A protein surface that mixes oily side chains with charged ones poses a chemical problem: a binder has to cover the hydrocarbon without stranding the charges away from water. The target here, an SRPBCC family protein from Actinomycetota, offers such a surface, with leucines, valines and prolines lying among arginines. The starting binder is a helical miniprotein of 75 residues.

Target sequence: MSNAVHDSILVAAALEEVFDVVTDLERYPEWQDEIKAVEVLETDEGQRPLRAWFRIDARLFQTTYTLAYEYHDDDGERVMSWDLVEGDKVSELDGSYRLAERDPGSTEVTYELTVTPRVKLPGLVRRQAARRIVDGALKGVKQRAEAS

Starting binder: SISEELLEEEIADIAFEELRDFYIKQGGSPEEFIDIFYNDDDDDDDEEILKKLSEEIREELDEVVDIIFELFFAF

The two are predicted to dock like this:
Amino acid sequence: MSNAVHDSILVAAALEEVFDVVTDLERYPEWQDEIKAVEVLETDEGQRPLRAWFRIDARLFQTTYTLAYEYHDDDGERVMSWDLVEGDKVSELDGSYRLAERDPGSTEVTYELTVTPRVKLPGLVRRQAARRIVDGALKGVKQRAEAS
Amino acid sequence: SISEELLEEEIADIAFEELRDFYIKQGGSPEEFIDIFYNDDDDDDDEEILKKLSEEIREELDEVVDIIFELFFAF
Repeated sequence: MSNAVHDSILVAAALEEVFDVVTDLERYPEWQDEIKAVEVLETDEGQRPLRAWFRIDARLFQTTYTLAYEYHDDDGERVMSWDLVEGDKVSELDGSYRLAERDPGSTEVTYELTVTPRVKLPGLVRRQAARRIVDGALKGVKQRAEAS
Repeated sequence: SISEELLEEEIADIAFEELRDFYIKQGGSPEEFIDIFYNDDDDDDDEEILKKLSEEIREELDEVVDIIFELFFAF
């Protein structure tokens, strides 16, 4: 039923510092190797991205997609979520970062992702590939936020 | 493009056939293969599924996942 995969990591940084990392979409090419270009198309009054276009340069191919973002405060936890507006190789690319303070200067980051390529794949293989995206993104957020 | 998608699909099909053939050689059935690998259920069960697979099958699966990741999951 659900194609979503998720995982969590503990980041030794304050919640607001981690939030700044995950919302600074234009800097993503600096720490997510596959993302080569980002264009923020629309922002809210606080300059948080609401819609952004991405270009990915994979080993053999290039692809693009556009995501729409929403922001929520859920019981003291900050959530940035997105859904796919359009993409040439995927039919779903939805997810969220959930940030929860665990101690002063320590934030738990939960990443949830649903990714469905337009090509039909065995479900277990699709989910294992998606898990690699999730694990890589969480490690990237940790490294970026802790290196301040 | 259509020609990129056809090549990607051919590579993926070969990898899936190799995985299926390997599973069957290890004593699995074609019906079990479909139930395990083409199951679209929640990923919460995947860790348990993976632990039930032999080390040899998990290694073959990892090789297939590597190929699929590079073709379709660069985001």

All structures here are computed, so every effect on binding is a prediction rather than a measurement. Each step makes two substitutions in the best binder so far, called the reference.

## Step 1: Positions 38 and 72

With tyrosine 38 to histidine and phenylalanine 72 to tyrosine, the binder is predicted to associate less readily than the reference. His38 keeps the old contact with target Pro122. In the binder's fourth helix, Tyr72 still meets target Pro117 and Val119 but trades Leu121 for Lys89. A hydroxyl may suit this oily loop poorly. The starting design remains the reference.

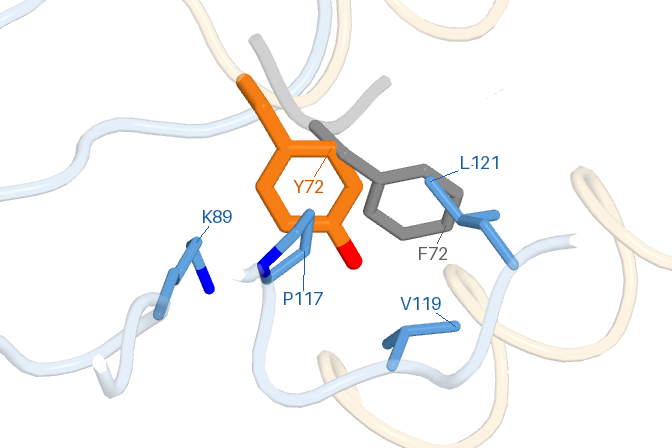
Phenylalanine 72 to tyrosine, with the old side chain gray, the new one orange, and target Lys89, Pro117, Val119 and Leu121 blue. In every panel, a dashed line is a polar contact in that particular model; the text goes by what most predictions agree on, which may be fewer bonds.

## Step 2: Positions 39 and 61

With asparagine 39 to serine and leucine 61 to phenylalanine, predicted recognition of the target improves. Ser39 preserves a backbone hydrogen bond with target Arg127. Where the leucine reached only target Leu124, the broader ring also covers Val125 and Gln128, plausibly burying more of that helix. Both substitutions enter the reference.

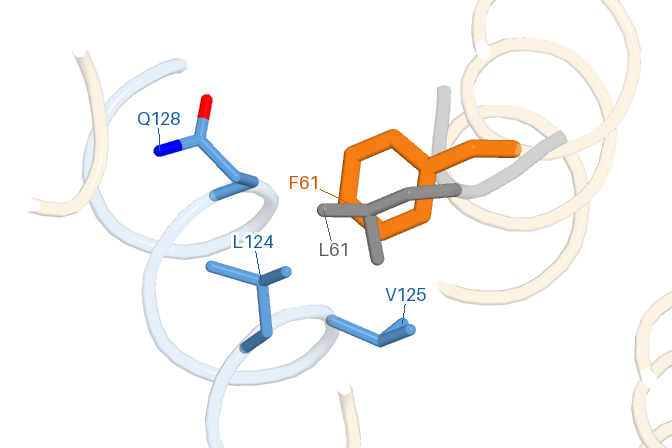
Leucine 61 to phenylalanine beside target Leu124, Val125 and Gln128.

## Step 3: Positions 26 and 69

Glutamine 26 to glutamate and phenylalanine 69 to leucine decrease the modeled affinity. Neither residue at 26 touches the target consistently, and Leu69 meets target Ala129, Arg132 and Ile133 just as the ring did. These contacts leave the decline unexplained, and the pair is dropped.

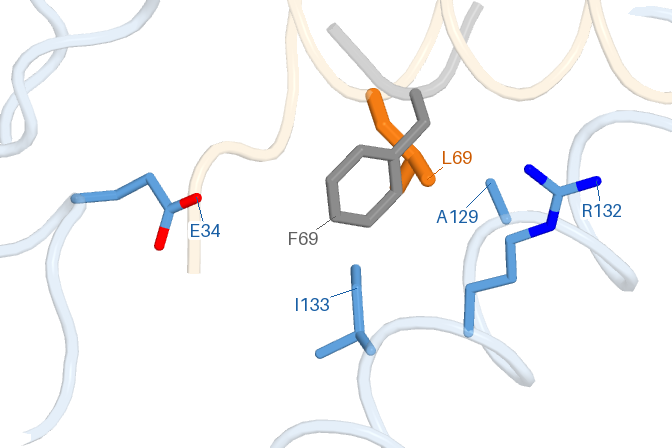
Phenylalanine 69 to leucine near target Ala129, Arg132 and Ile133.

## Step 4: Positions 37 and 68

The variant with phenylalanine 37 to leucine and isoleucine 68 to valine is expected to lose much affinity. Leu37, in the second helix, keeps its backbone hydrogen bonds to target Gly123 and Leu124, but its side chain contact moves from Leu124 to Pro122. Val68 still touches target Leu121 and Val125. Two smaller side chains may leave this patch loosely filled. The reference stands.

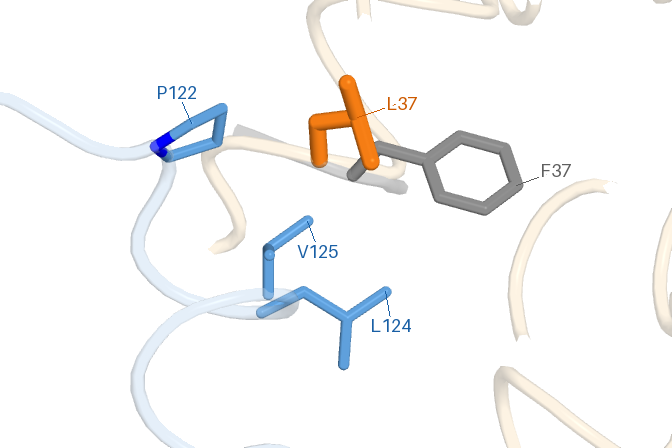
Phenylalanine 37 to leucine beside target Pro122, Leu124 and Val125.

## Step 5: Positions 36 and 73

Given isoleucine 36 to valine and phenylalanine 73 to proline, the binder is predicted to bind far worse. Position 36 only grazes target Leu124 either way. Phe73 nestles among target Val115, Pro117, Leu121, Ile133 and their neighbors, whereas proline reaches just Ala58. Proline probably empties that pocket and may distort the end of the fourth helix. Neither is kept.

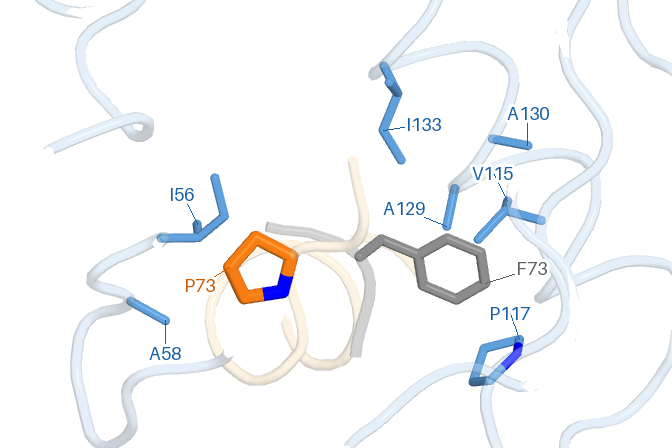
Phenylalanine 73 to proline among target Ala58, Val115, Pro117 and Ile133.

## Step 6: Positions 4 and 75

For glutamate 4 to glutamine and phenylalanine 75 to methionine, the computed binding outlook is negative. Gln4 firms up a faint contact with target Phe61. At the binder's tip, Met75 keeps target Tyr65 and Leu93 but exchanges Val90 and Val115 for Ile133. A flexible chain may fill this space less well than a ring. The reference is unchanged.

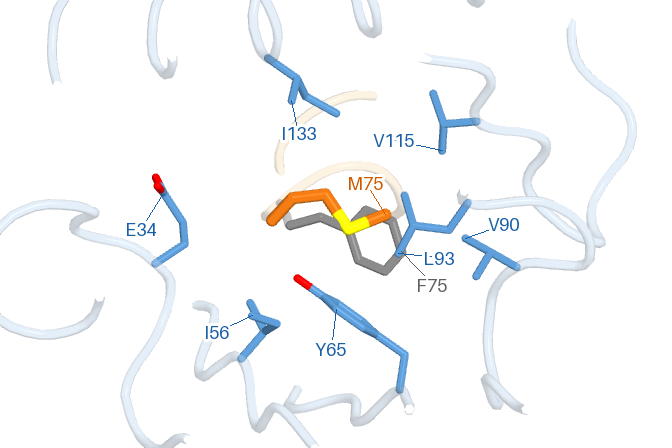
Phenylalanine 75 to methionine near target Tyr65, Val90, Leu93, Val115 and Ile133.

## Step 7: Positions 8 and 9

With glutamate 8 to methionine and glutamate 9 to alanine, modeled association is far poorer. In the first helix, Met8 adds target Lys89 and Val119 to the existing contact with target Phe61, while Ala9 nearly loses Val119. Removing two acids near a lysine may cost more than the added packing repays. Both are discarded.

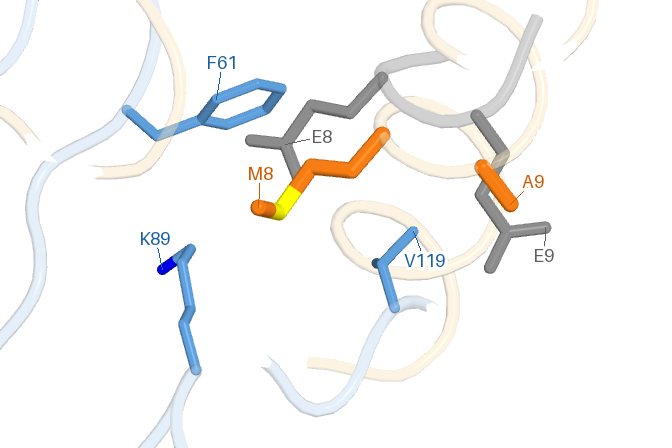
Glutamate 8 to methionine and glutamate 9 to alanine beside target Phe61, Lys89 and Val119.

## Step 8: Positions 39 and 68

With serine 39 to aspartate and isoleucine 68 to tryptophan, predicted recognition falls sharply. Asp39 retains the backbone bond to target Arg127. Trp68 adds target Val119 to Leu121 and Val125, but binder Phe16, Leu50 and Phe73 each lose a contact, suggesting that its bulk crowds the interface. The reference stays.

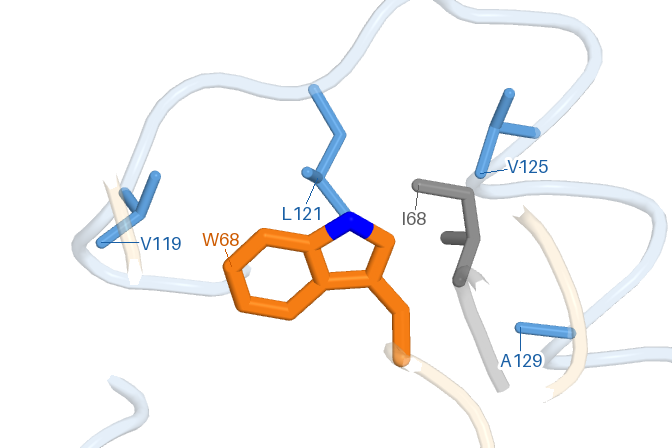
Isoleucine 68 to tryptophan against target Val119, Leu121 and Val125.

## Step 9: Positions 65 and 75

Valine 65 to glutamate and phenylalanine 75 to valine lower the computed affinity. Glu65 leaves target Gln128, Ala129 and Arg132 for Val125, forming no salt bridge to offset its charge. Val75, like methionine earlier, gains target Ile133 but loses Val90 and Val115, again hinting that a ring fits better. Neither carries forward.

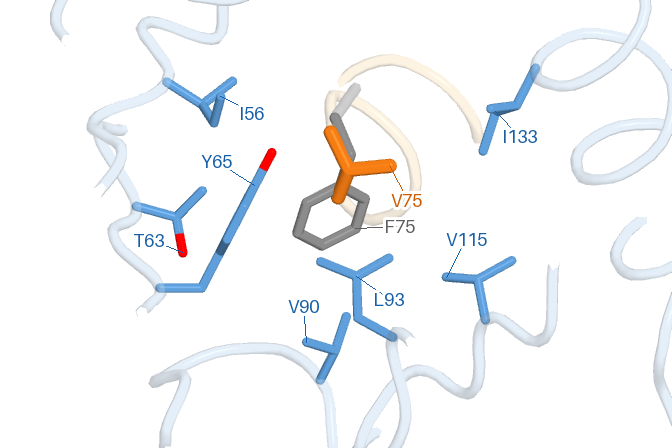
Phenylalanine 75 to valine near target Tyr65, Val90, Leu93, Val115 and Ile133.

## Step 10: Positions 8 and 61

The variant with glutamate 8 to arginine and phenylalanine 61 to serine is expected to bind far more weakly. No reliable bound arrangement emerges, so its contacts are unknown. Serine removes the ring covering target Leu124, Val125 and Gln128, and arginine puts positive charge where glutamate met target Phe61, near Lys89. Either could contribute, and the reference holds.

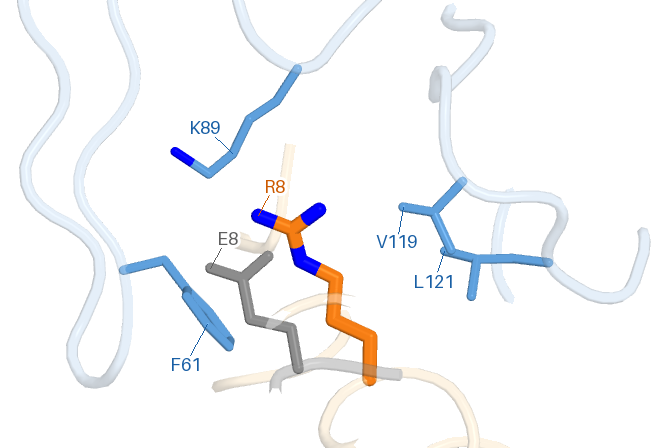
Glutamate 8 to arginine with target Phe61, Lys89, Val119 and Leu121.

## Step 11: Positions 69 and 74

Given phenylalanine 69 to leucine and alanine 74 to glycine, the binder is predicted to bind better. Leu69 again keeps target Ala129, Arg132 and Ile133. Alanine rested on target Glu34, whereas Gly74 only brushes it and residues 56 to 58. Glycine's flexibility may help the binder's tail settle. Leu69 accompanied a decline in step 3, so its partner seems to matter, though neither is tested alone. This becomes the reference.

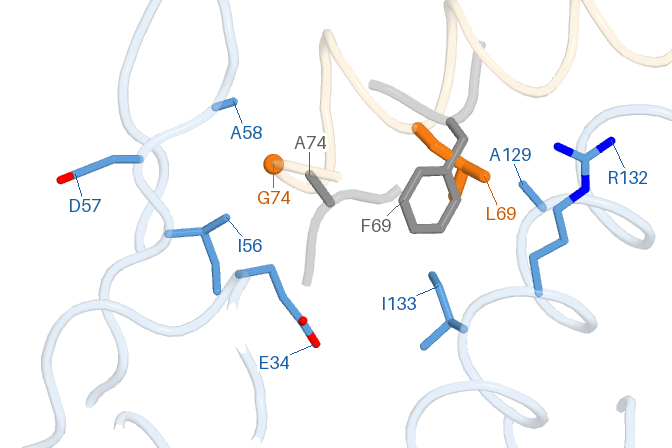
Phenylalanine 69 to leucine and alanine 74 to glycine near target Glu34, Ala58, Ala129, Arg132 and Ile133.

## Step 12: Positions 66 and 70

For aspartate 66 to glycine and glutamate 70 to leucine, the computed outlook is strongly negative. Salt bridges from the fourth helix to target Arg132 and Arg59 both vanish, as does a backbone hydrogen bond with Arg59, though Leu70 still leans on it. The lost charge pairing is a likely cause, and glycine may also loosen the helix. Both are dropped.

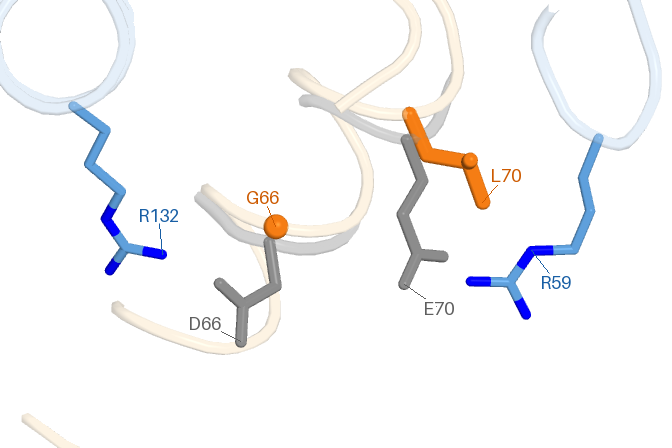
Aspartate 66 to glycine and glutamate 70 to leucine beside target Arg132 and Arg59.

## Step 13: Positions 9 and 12

With glutamate 9 to lysine and alanine 12 to isoleucine, the binder is predicted to associate more readily. Lys9 largely gives up target Val119, which binder Glu5 picks up. Ile12 reaches target Leu121, where alanine made no lasting contact. That hydrophobic packing may outweigh losses elsewhere, including binder Phe37's backbone hydrogen bonds. Both join the reference.

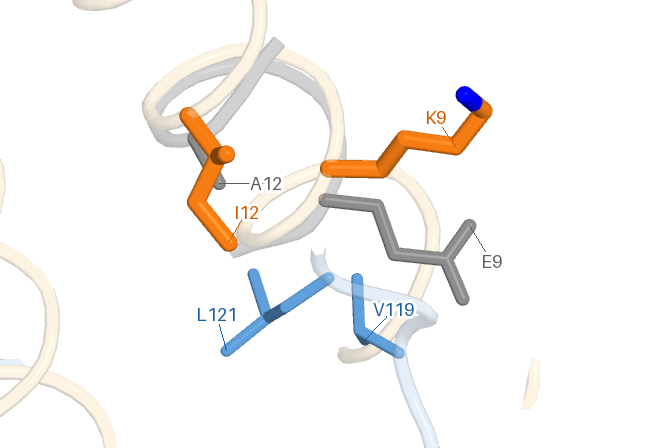
Glutamate 9 to lysine and alanine 12 to isoleucine beside target Val119 and Leu121.

## Step 14: Positions 70 and 74

With glutamate 70 to alanine and glycine 74 to leucine, modeled recognition is much poorer. Ala70 keeps the backbone bond and packing with target Arg59 but cannot form the salt bridge. Leu74 meets target Val90 instead of skimming Glu34 and residues 56 to 58, perhaps redirecting the tail. Both variants lacking Glu70 fare badly, which suggests its charge matters. The reference is retained.

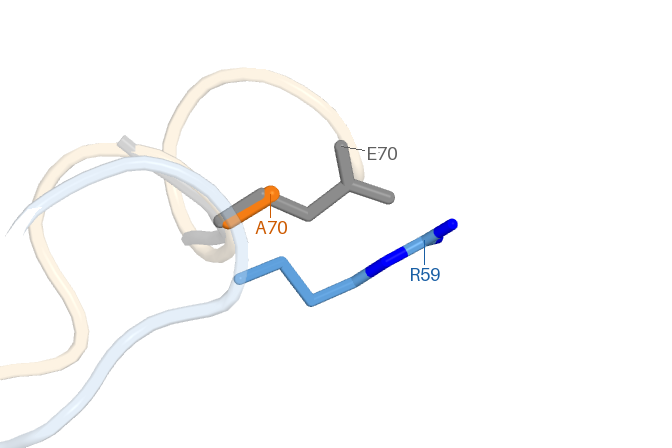
Glutamate 70 to alanine beside target Arg59.

## Step 15: Positions 69 and 73

Leucine 69 to isoleucine and phenylalanine 73 to tyrosine greatly decrease the predicted affinity. Ile69 keeps target Ala129 and Arg132 but loses Ile133, while Tyr73 keeps target Val115 and Ile133 but loses Val90. The shifted branch may fit poorly, and a hydroxyl is usually costly to bury among hydrocarbons. Neither is adopted.

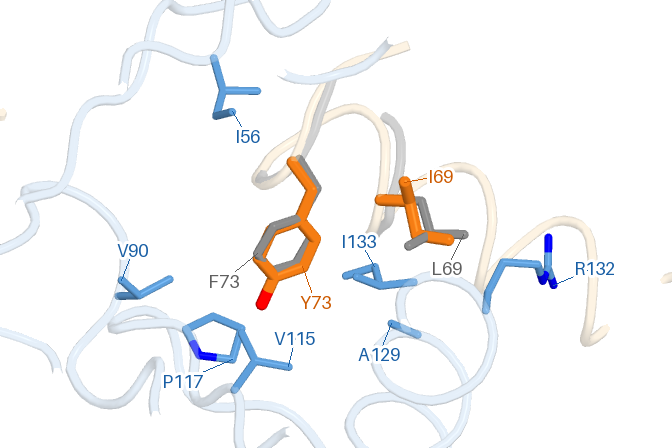
Leucine 69 to isoleucine and phenylalanine 73 to tyrosine among target Val90, Val115, Ala129, Arg132 and Ile133.

## Step 16: Positions 7 and 73

The variant with leucine 7 to glutamine and phenylalanine 73 to histidine is expected to lose much affinity. Gln7 lets go of target Leu60 and Phe61. His73 leaves target Val90, Val115 and Ile133, hydrogen bonding with Glu34 and the Tyr65 backbone instead, and the binder shifts position. The new polar bonds apparently cannot replace the hydrophobic packing. The reference stands.

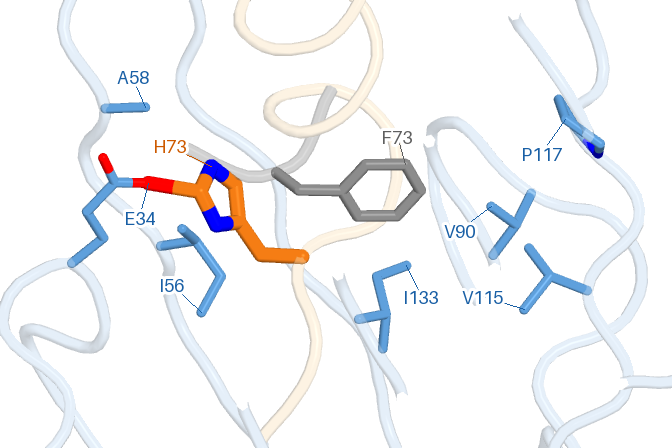
Phenylalanine 73 to histidine among target Glu34, Ile56, Val90, Val115 and Ile133.

## What this target wants

The best design is the reference from step 13, with Lys9, Ile12, Ser39, Phe61, Leu69 and Gly74. It is predicted to bind far better than the start, with a confidently modeled interface.

Final binder: SISEELLEKEIIDIAFEELRDFYIKQGGSPEEFIDIFYSDDDDDDDEEILKKLSEEIREEFDEVVDIILELFFGF

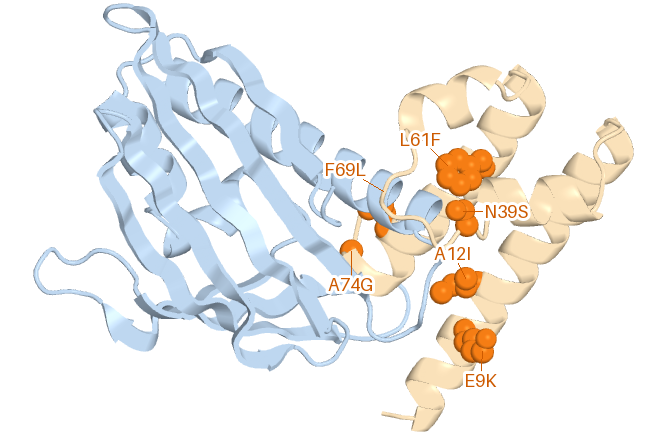
The final complex, with the target pale blue, the binder pale orange and side chains that differ from the start as orange spheres.

Because substitutions come in pairs, lessons about single positions are inferences. The predictions favor a well-fitted hydrophobic center: binder Phe73 against target Val90, Val115 and Ile133, Phe37 and Phe61 over target Leu124, and Phe72 on target Pro117 and Val119. They favor medium aliphatic side chains alongside, with isoleucines at 12 and 68 on target Leu121, Leu7 on target Leu60 and Phe61, and Val65 and Leu69 along the target helix. The tail does best with Gly74 followed by Phe75.

Around that center, the predictions favor acids facing the target's positive charges: binder Glu8 at Lys89, Asp66 at Arg132 and Glu70 at Arg59. They argue against removing those acids, putting proline or polar rings at 73, shrinking the rings at 37, 61 and 75, or forcing tryptophan into 68.